The target was an IPT/TIG domain of human Plexin-D1: PEIHAIEPLSGPLDGGTLLTIRGRNLGRRLSDVAHGVWIGGVACEPLPDRYTVSEEIVCVTGPAPGPLSGVVTVNASKEGKSRDRFSYV

The starting binder was an antibody Fv: VH: QVQLVQSGAEVKKPGASVKVSCKAFGYSLTDNNLHWVRQAPGQGLEWVGWINRQTDFAKYAQKFQGRVTMTRDTSISTAYMELSRLRSDDTAVYYCARKPSDSSGEGFGVWGQGTMVTVSS VL: DIQMTQSPSSVSASVGDRVTIACRASQDISNALNWYQQRPGKAPQLLIYAASSLQSGVPSRFSGSGSGTDFTLTINSLQPEDFATYYCQQRLTRARTFGGGTKLEIK

This is the structural model for those sequences.
């Protein structure tokens, strides 16, 4: 996976931010990445109805224990990392 | 300023459904996730579930899975919790709640007044 | 789900006393713990978030401490208005699990 962009770049500690991940090779189907999307150590749950094969994942951020700034990772067969960080604030 | 106002008390028979409303004042439902918590008479607090601030995505506690549905109508600033196949042990006060208005708070800082749901034959 | 255990289940104390209430999590929850006060017939009110941070408007006689699995709420110089039930709550996961509560009775 190659991650080209993420938006937004921040969200509340409570979670529930819809994070859009755009790139290439983001799986051939949702099941390839369903448990492979993370912001640092915090899971981001992909939405089935917002997934675009290989190109886009929209996920719902989980709650974080405190403020943190994390690289977004997408793990299918291999791991892809974002350039930008998502900040829990 | 920020306020959650819930629908009135309900009396239901076993097997029926109940739909509790929670109207938001002083903020948009799209600004914060909304949680539902219940409390049986003389008992502690129990988390029921939540609905996402940006969409209809919702998650429920395992014991309610398959019996509860959380929805919202942002055009009238109102969220709903519907609990089906009611049993006597569903008798409780049901609260809606959200995080405090300031960004430093992480718990439930704003609560509805509660809705008593009584399930009896 | 993360289980939260509170102790004691109830306590009686006099005005001016120092009261300590314990909360234990079934797994490490870091500082992701809140404390609530609930007076009879009322909705709960947030006292402390992030284990030790005082919510706006809460008297300084309330304090919280701990991290990981063991947490404490302390009330210094108990006042008559502190008669209530106190709950801890973890917020590490979306399932916001509460402790069983501690009923504080003032004599």
């Amino acid at each position: 996976p190659e991650i080209h962009a993420i938006e937004p770049l921040s969200g509340p500690l409570d979670g529930g931010t819809l994070l859009t991940i755009r790139g290439r090779n983001l799986g051939r189907r949702l099941s390839d990445v369903a448990h492979g999307v993370w912001i640092g150590g915090v899971a981001c749950e992909p939405l089935p109805d917002r997934y675009t094969v290989s190109e886009e994942i929209v996920c719902v951020t989980g709650p974080a224990p405190g403020p943190l700034s994390g690289v977004v990772t997408v793990n299918a067969s291999k791991e892809g990392k974002s350039r930008d960080r998502f900040s829990y604030v | 300023q920020v306020q959650l106002v819930q629908s009135g008390a309900e009396v239901k028979k076993p097997g029926a459904s109940v739909k509790v409303s929670c109207k938001a004042f002083g903020y948009s439902l799209t600004d914060n996730n909304l949680h539902w918590v219940r409390q049986a008479p003389g008992q502690g607090l129990e988390w029921v579930g939540w609905i996402n601030r940006q969409t209809d995505f919702a998650k429920y506690a395992q014991k309610f899975q398959g019996r509860v549905t959380m929805t919202r109508d942002t055009s009238i600033s109102t969220a709903y919790m519907e609990l089906s196949r009611l049993r006597s042990d569903d008798t409780a006060v049901y609260y809606c709640a959200r995080k405090p208005s300031d960004s430093s708070g992480e718990g439930f800082g704003v609560w509805g007044q509660g809705t008593m749901v009584t399930v009896s034959s | 789900d993360i289980q939260m255990t509170q102790s004691p289940s109830s306590v009686s104390a006099s005005v001016g006393d120092r009261v300590t209430i314990a909360c234990r999590a079934s797994q490490d929850i870091s500082n992701a713990l809140n404390w609530y006060q609930q007076r009879p017939g009322k909705a709960p009110q947030l006292l402390i978030y992030a284990a030790s941070s005082l919510q706006s408007g809460v008297p300084s006689r309330f304090s919280g401490s701990g991290s990981g699995t063991d947490f404490t709420l302390t009330i210094n110089s108990l006042q008559p208005e502190d008669f209530a039930t106190y709950y801890c709550q973890q917020r590490l996961t979306r399932a916001r699990t509460f402790g069983g509560g501690t009923k504080l009775e003032i004599k």

The site combined the target's P12 to L18 segment, a patch formed by E45, L47 and V60, and the proline-rich loop from G62 to P67. At the start, the heavy chain covered the segment and the patch, while the light chain lay against P65 and reached D14 and E45 with arginines.

Binder residues carry H: or L: for the heavy or light chain, and target residues have no prefix. Numbering is sequential along each chain. All structures and changes in binding came from computation, not measurement. Each candidate was built on the best design so far, called the reference, and compared with it.

The first candidate, H:N33->L with H:E106->V, was predicted to bind far more loosely than the start. In CDR-H1, H:N33 had hydrogen-bonded to D14 and the G15 backbone, while H:E106 in CDR-H3 had rested against L13. The candidate could not be placed reliably on the target. Leucine's side chain cannot form hydrogen bonds, a plausible cause, although the valine may have contributed.

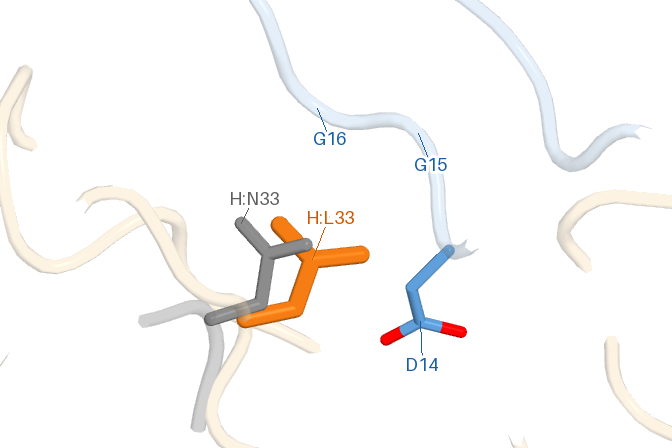
H:N33->L is shown near D14, G15 and G16, with the old side chain gray, the new one orange and target residues blue. Throughout, dashed lines are the polar contacts of just the one model drawn; some don't hold up in repeat predictions, and the text doesn't count them.

Modelled with the target, the candidate carrying H:T55->I, H:E106->R and L:S30->K seemed a stronger binder. H:I55 in CDR-H2 kept the packing against L18, now with a wholly nonpolar side chain. H:R106 still lay against L13 and added a hydrogen bond to the P65 backbone. L:K30 made no lasting contact, where serine had grazed P65. Elsewhere, H:W50 lost its packing on G16, and H:R53 its bonds to the G15 and G16 backbone. The heavy-chain substitutions looked the likelier contributors, but none was tested alone. All three entered the reference.

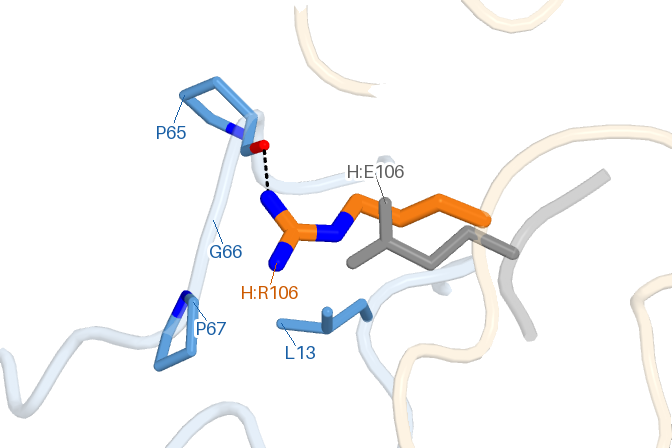
H:E106->R is shown with L13, P65, G66 and P67.

With H:S104->G swapped in, the binder ended up slightly stronger in the prediction. Serine at this CDR-H3 position had only brushed L13, and glycine brushed L13 and V89. Such faint contacts explained little, though glycine's backbone freedom may have helped the loop settle. The substitution was kept.

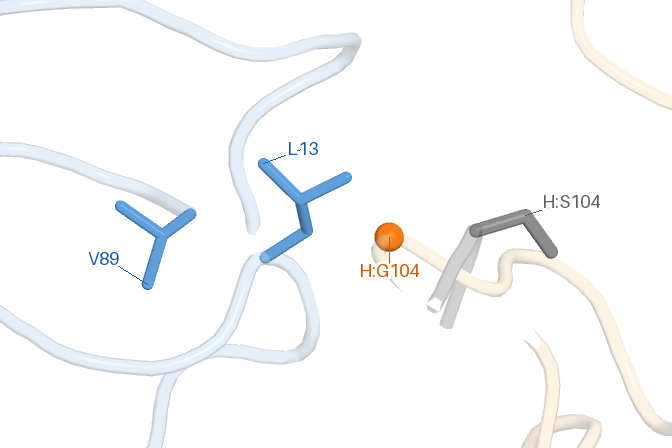
H:S104->G is shown beside L13 and V89.

Combining H:G104->W, L:R91->L and L:R96->A gave far looser predicted binding than the reference. In CDR-L3, L:R91 had hydrogen-bonded to the backbone of L13 and A64, and L:R96 had formed a salt bridge with D14. No dependable complex emerged. Neither leucine nor alanine could supply those polar interactions, and tryptophan may have crowded CDR-H3, but the effects could not be separated. The reference stood.

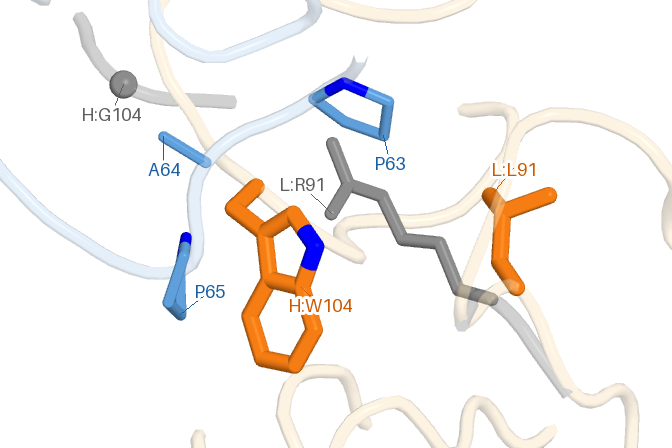
H:G104->W and L:R91->L are shown with P63, A64 and P65, the old binder laid onto the new pose.

The H:N33->K and H:W50->L candidate appeared a much weaker binder when modelled, and was dropped. H:N33 had bonded to D14 and the G15 backbone, whereas H:W50 had only skimmed G16 and V60. The new arrangement was too uncertain to read. Although lysine complements the charge of D14, it may have been too long for the asparagine's place, and removing the tryptophan ring may have unsettled neighbouring side chains.

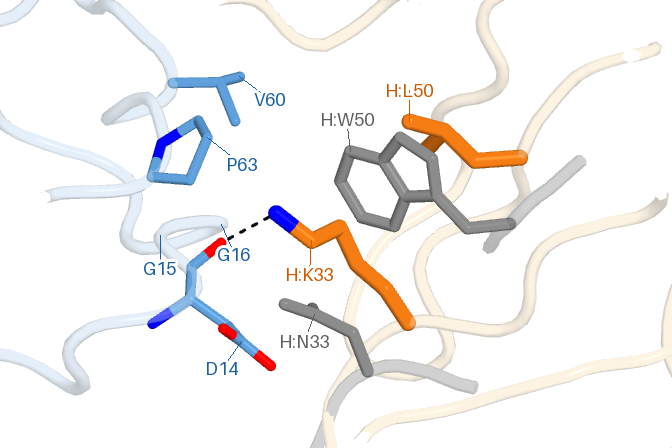
H:N33->K and H:W50->L are shown with D14, G15, G16, V60 and P63.

Introducing H:F57->Y, H:K59->R and H:R106->Y left the binder weaker by prediction. H:Y57 kept the ring against L47 and V60 and added packing and a hydrogen bond with E45. H:R59 preserved the salt bridge to E45. H:Y106 lay against L13, G66 and P67 but gave up arginine's bond to the P65 backbone. Other backbone bonds came and went, so the contacts identified no single cause. None of the substitutions was kept from this candidate.

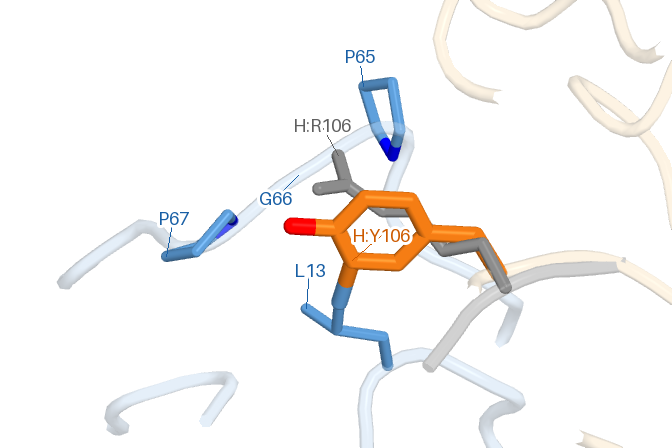
H:R106->Y is shown with L13, P65, G66 and P67.

H:Q54->E, H:S101->E and L:R94->Y together were computed to be about indistinguishable from the reference, which stayed. H:E54 lost glutamine's bond to the L18 backbone, and H:101 had no steady contact with either side chain. L:Y94 exchanged arginine's salt bridge to E45 for packing on E45 and G62, retaining bonds to the V60 and T61 backbone. H:R53 regained its bonds to the G15 and G16 backbone, so gains may have offset losses.

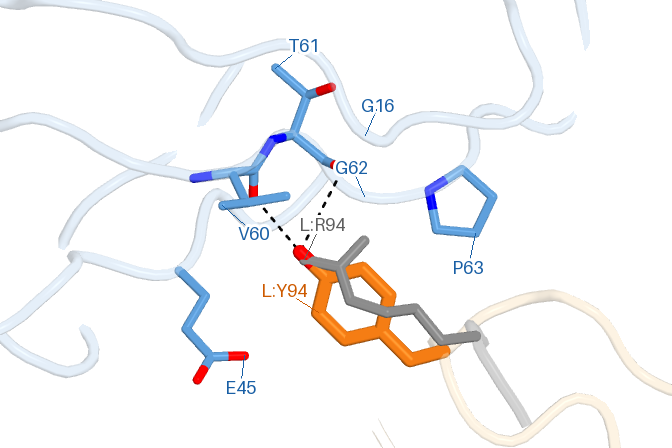
L:R94->Y is shown with E45, V60, T61 and G62.

In the modelled complex, L:R91->N seemed to weaken binding. Arginine had bonded to the backbone of both L13 and A64, spanning two target loops, whereas asparagine merely grazed P63 and A64. H:R106 also lost its bond to P65. This lone substitution suggested that the position needed reach as well as polarity, and the arginine stayed.

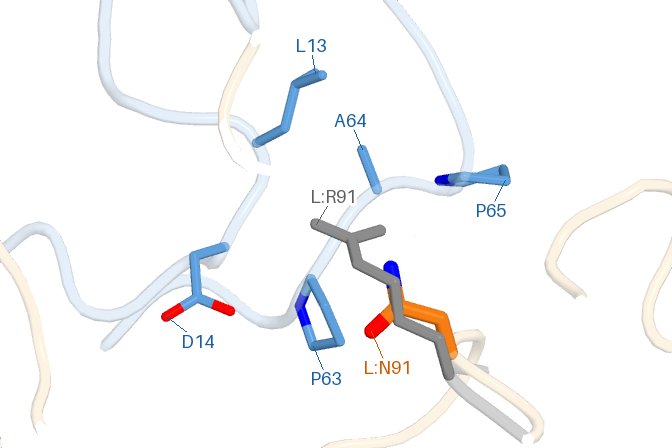
L:R91->N is shown with L13, D14, P63, A64 and P65.

With H:R53->F and L:R91->M, expected binding ended up far weaker. H:R53 had rested on P12 and hydrogen-bonded to T17, while L:R91 had held the L13 and A64 backbone. The candidate found no trustworthy placement. Both replacements offered bulk without side-chain hydrogen-bond donors, which probably suited these polar partners poorly. Neither was retained.

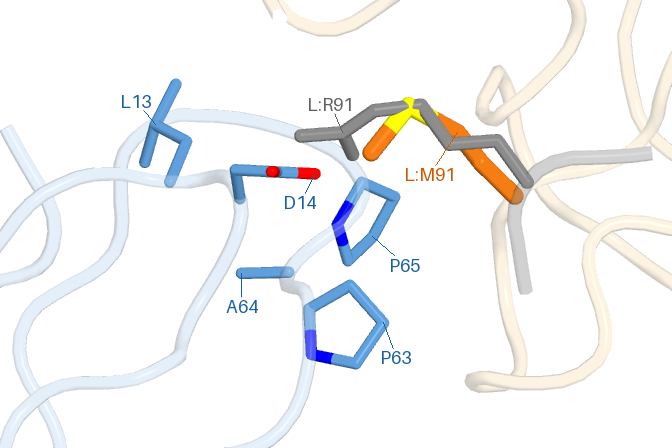
L:R91->M is shown with L13, D14, P63, A64 and P65.

L:R94->Y alone was predicted to bind much like the reference. Tyrosine kept the bond to the T61 backbone and lay against G62 and P63, but the E45 salt bridge and V60 bond disappeared. H:R53 gained contacts from G15 to T17, while H:R106 lost its P65 bond. The salt bridge therefore seemed replaceable, though the reference did not change.

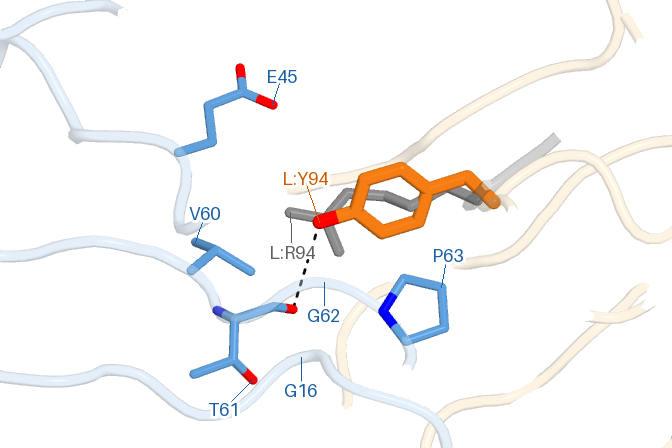
L:R94->Y is shown with E45, V60, T61, G62 and P63.

The candidate with H:N33->K, L:N31->G and L:R94->Q was modelled as a far weaker binder and set aside. H:K33 formed a salt bridge and a backbone bond with D14 and packed against D14 and G16, but asparagine's bond to G15 was gone. H:R53 also let go of P12 and T17. L:G31 lost a faint touch on P65, and L:Q94 traded arginine's polar contacts for packing on P63. Lysine may have disturbed the fit around D14, though its effect was not isolated. A new salt bridge did not ensure a better design.

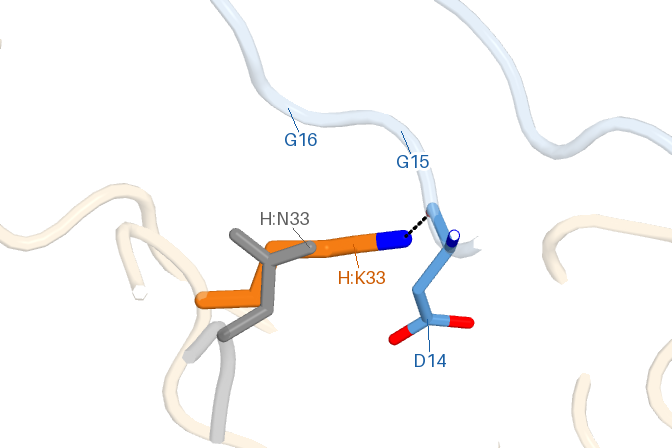
H:N33->K is shown with D14, G15 and G16.

Swapping in H:N52->H, H:K59->N and H:G104->Y made computed binding far weaker. H:N52 had packed against G16 and bonded to its backbone, H:K59 had paired with E45, and H:G104 had lightly touched L13 and V89. No reliable structure showed the new contacts. Crowding by either ring, or loss of the charge pair, could have been responsible. The reference was unchanged.

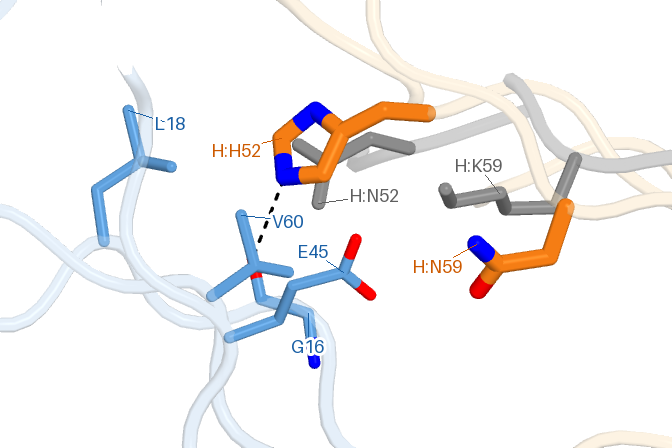
H:N52->H and H:K59->N are shown with G16, L18, E45 and V60.

L:R94->N was predicted to bind more tightly than the reference. Asparagine kept only the bond to the T61 backbone, giving up those to E45 and V60. New packing appeared elsewhere: H:W50 on V60, H:Q54 on L18 and H:K99 on D14. Since bulky tyrosine had been neutral, a compact polar residue may have let its neighbours settle closer. Glutamine, tried only alongside other substitutions, offered no clean comparison. The asparagine was carried forward.

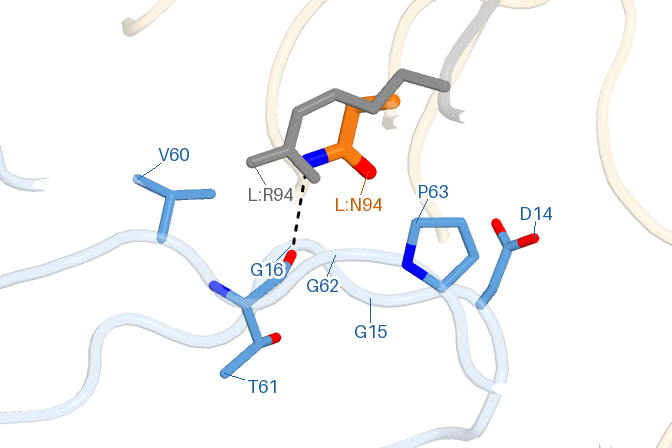
L:R94->N is shown with D14, V60, T61, G62 and P63.

The modelled H:F57->Y and H:P100->S candidate seemed a stronger binder and became the reference. Tyrosine preserved phenylalanine's packing on L47 and V60 and added a hydrogen bond to E45, suiting a nonpolar patch with an acidic edge. H:100 made no stable contact before or after, though serine may have relaxed CDR-H3. Elsewhere, L:R91 lost a salt bridge with D14. The same tyrosine had appeared in an earlier, poorer candidate, so it could not take sole credit.

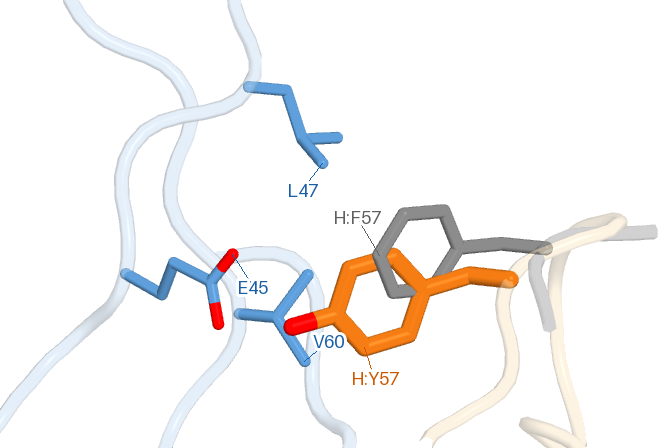
H:F57->Y is shown with E45, L47 and V60.

The best design overall carried H:T55->I, H:F57->Y, H:P100->S, H:S104->G, H:E106->R, L:S30->K and L:R94->N. Its interface was modelled with confidence, and it was predicted to bind far better than the start.

Its sequence was: VH: QVQLVQSGAEVKKPGASVKVSCKAFGYSLTDNNLHWVRQAPGQGLEWVGWINRQIDYAKYAQKFQGRVTMTRDTSISTAYMELSRLRSDDTAVYYCARKSSDSGGRGFGVWGQGTMVTVSS VL: DIQMTQSPSSVSASVGDRVTIACRASQDIKNALNWYQQRPGKAPQLLIYAASSLQSGVPSRFSGSGSGTDFTLTINSLQPEDFATYYCQQRLTNARTFGGGTKLEIK

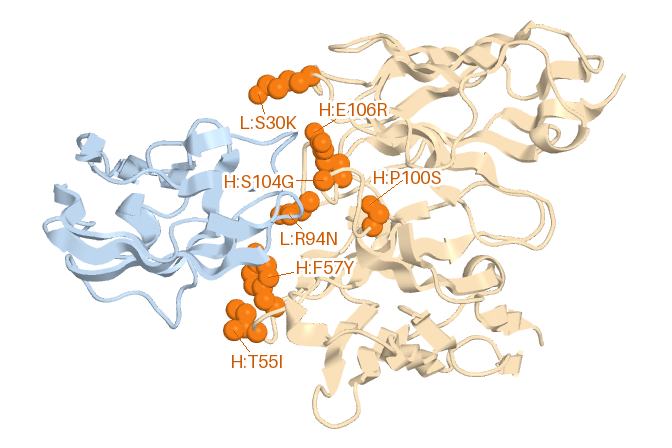
The whole final complex is shown with the target pale blue, the binder pale orange and side chains that differ from the start as orange spheres.

The predictions favored a binder that met D14 and the target's exposed backbone with well-placed polar side chains. H:N33, H:H35 and L:R96 engaged D14, H:N52 and H:R53 held G16 and T17, and the long L:R91 linked L13 to A64. Around this core, the favored design had an aliphatic H:55 against L18, an aromatic H:57 over L47 and V60 with a hydroxyl for E45, a lysine at H:59 paired with E45, and an arginine at H:106 along L13. Those choices rested on combined substitutions, while single ones supported a compact asparagine at L:94 and, slightly, glycine at H:104.

The predictions argued against shortening L:R91. They also disfavored combinations that replaced H:N33, put nonpolar residues in place of H:R53, L:R91 or L:R96, or brought a large ring to H:104.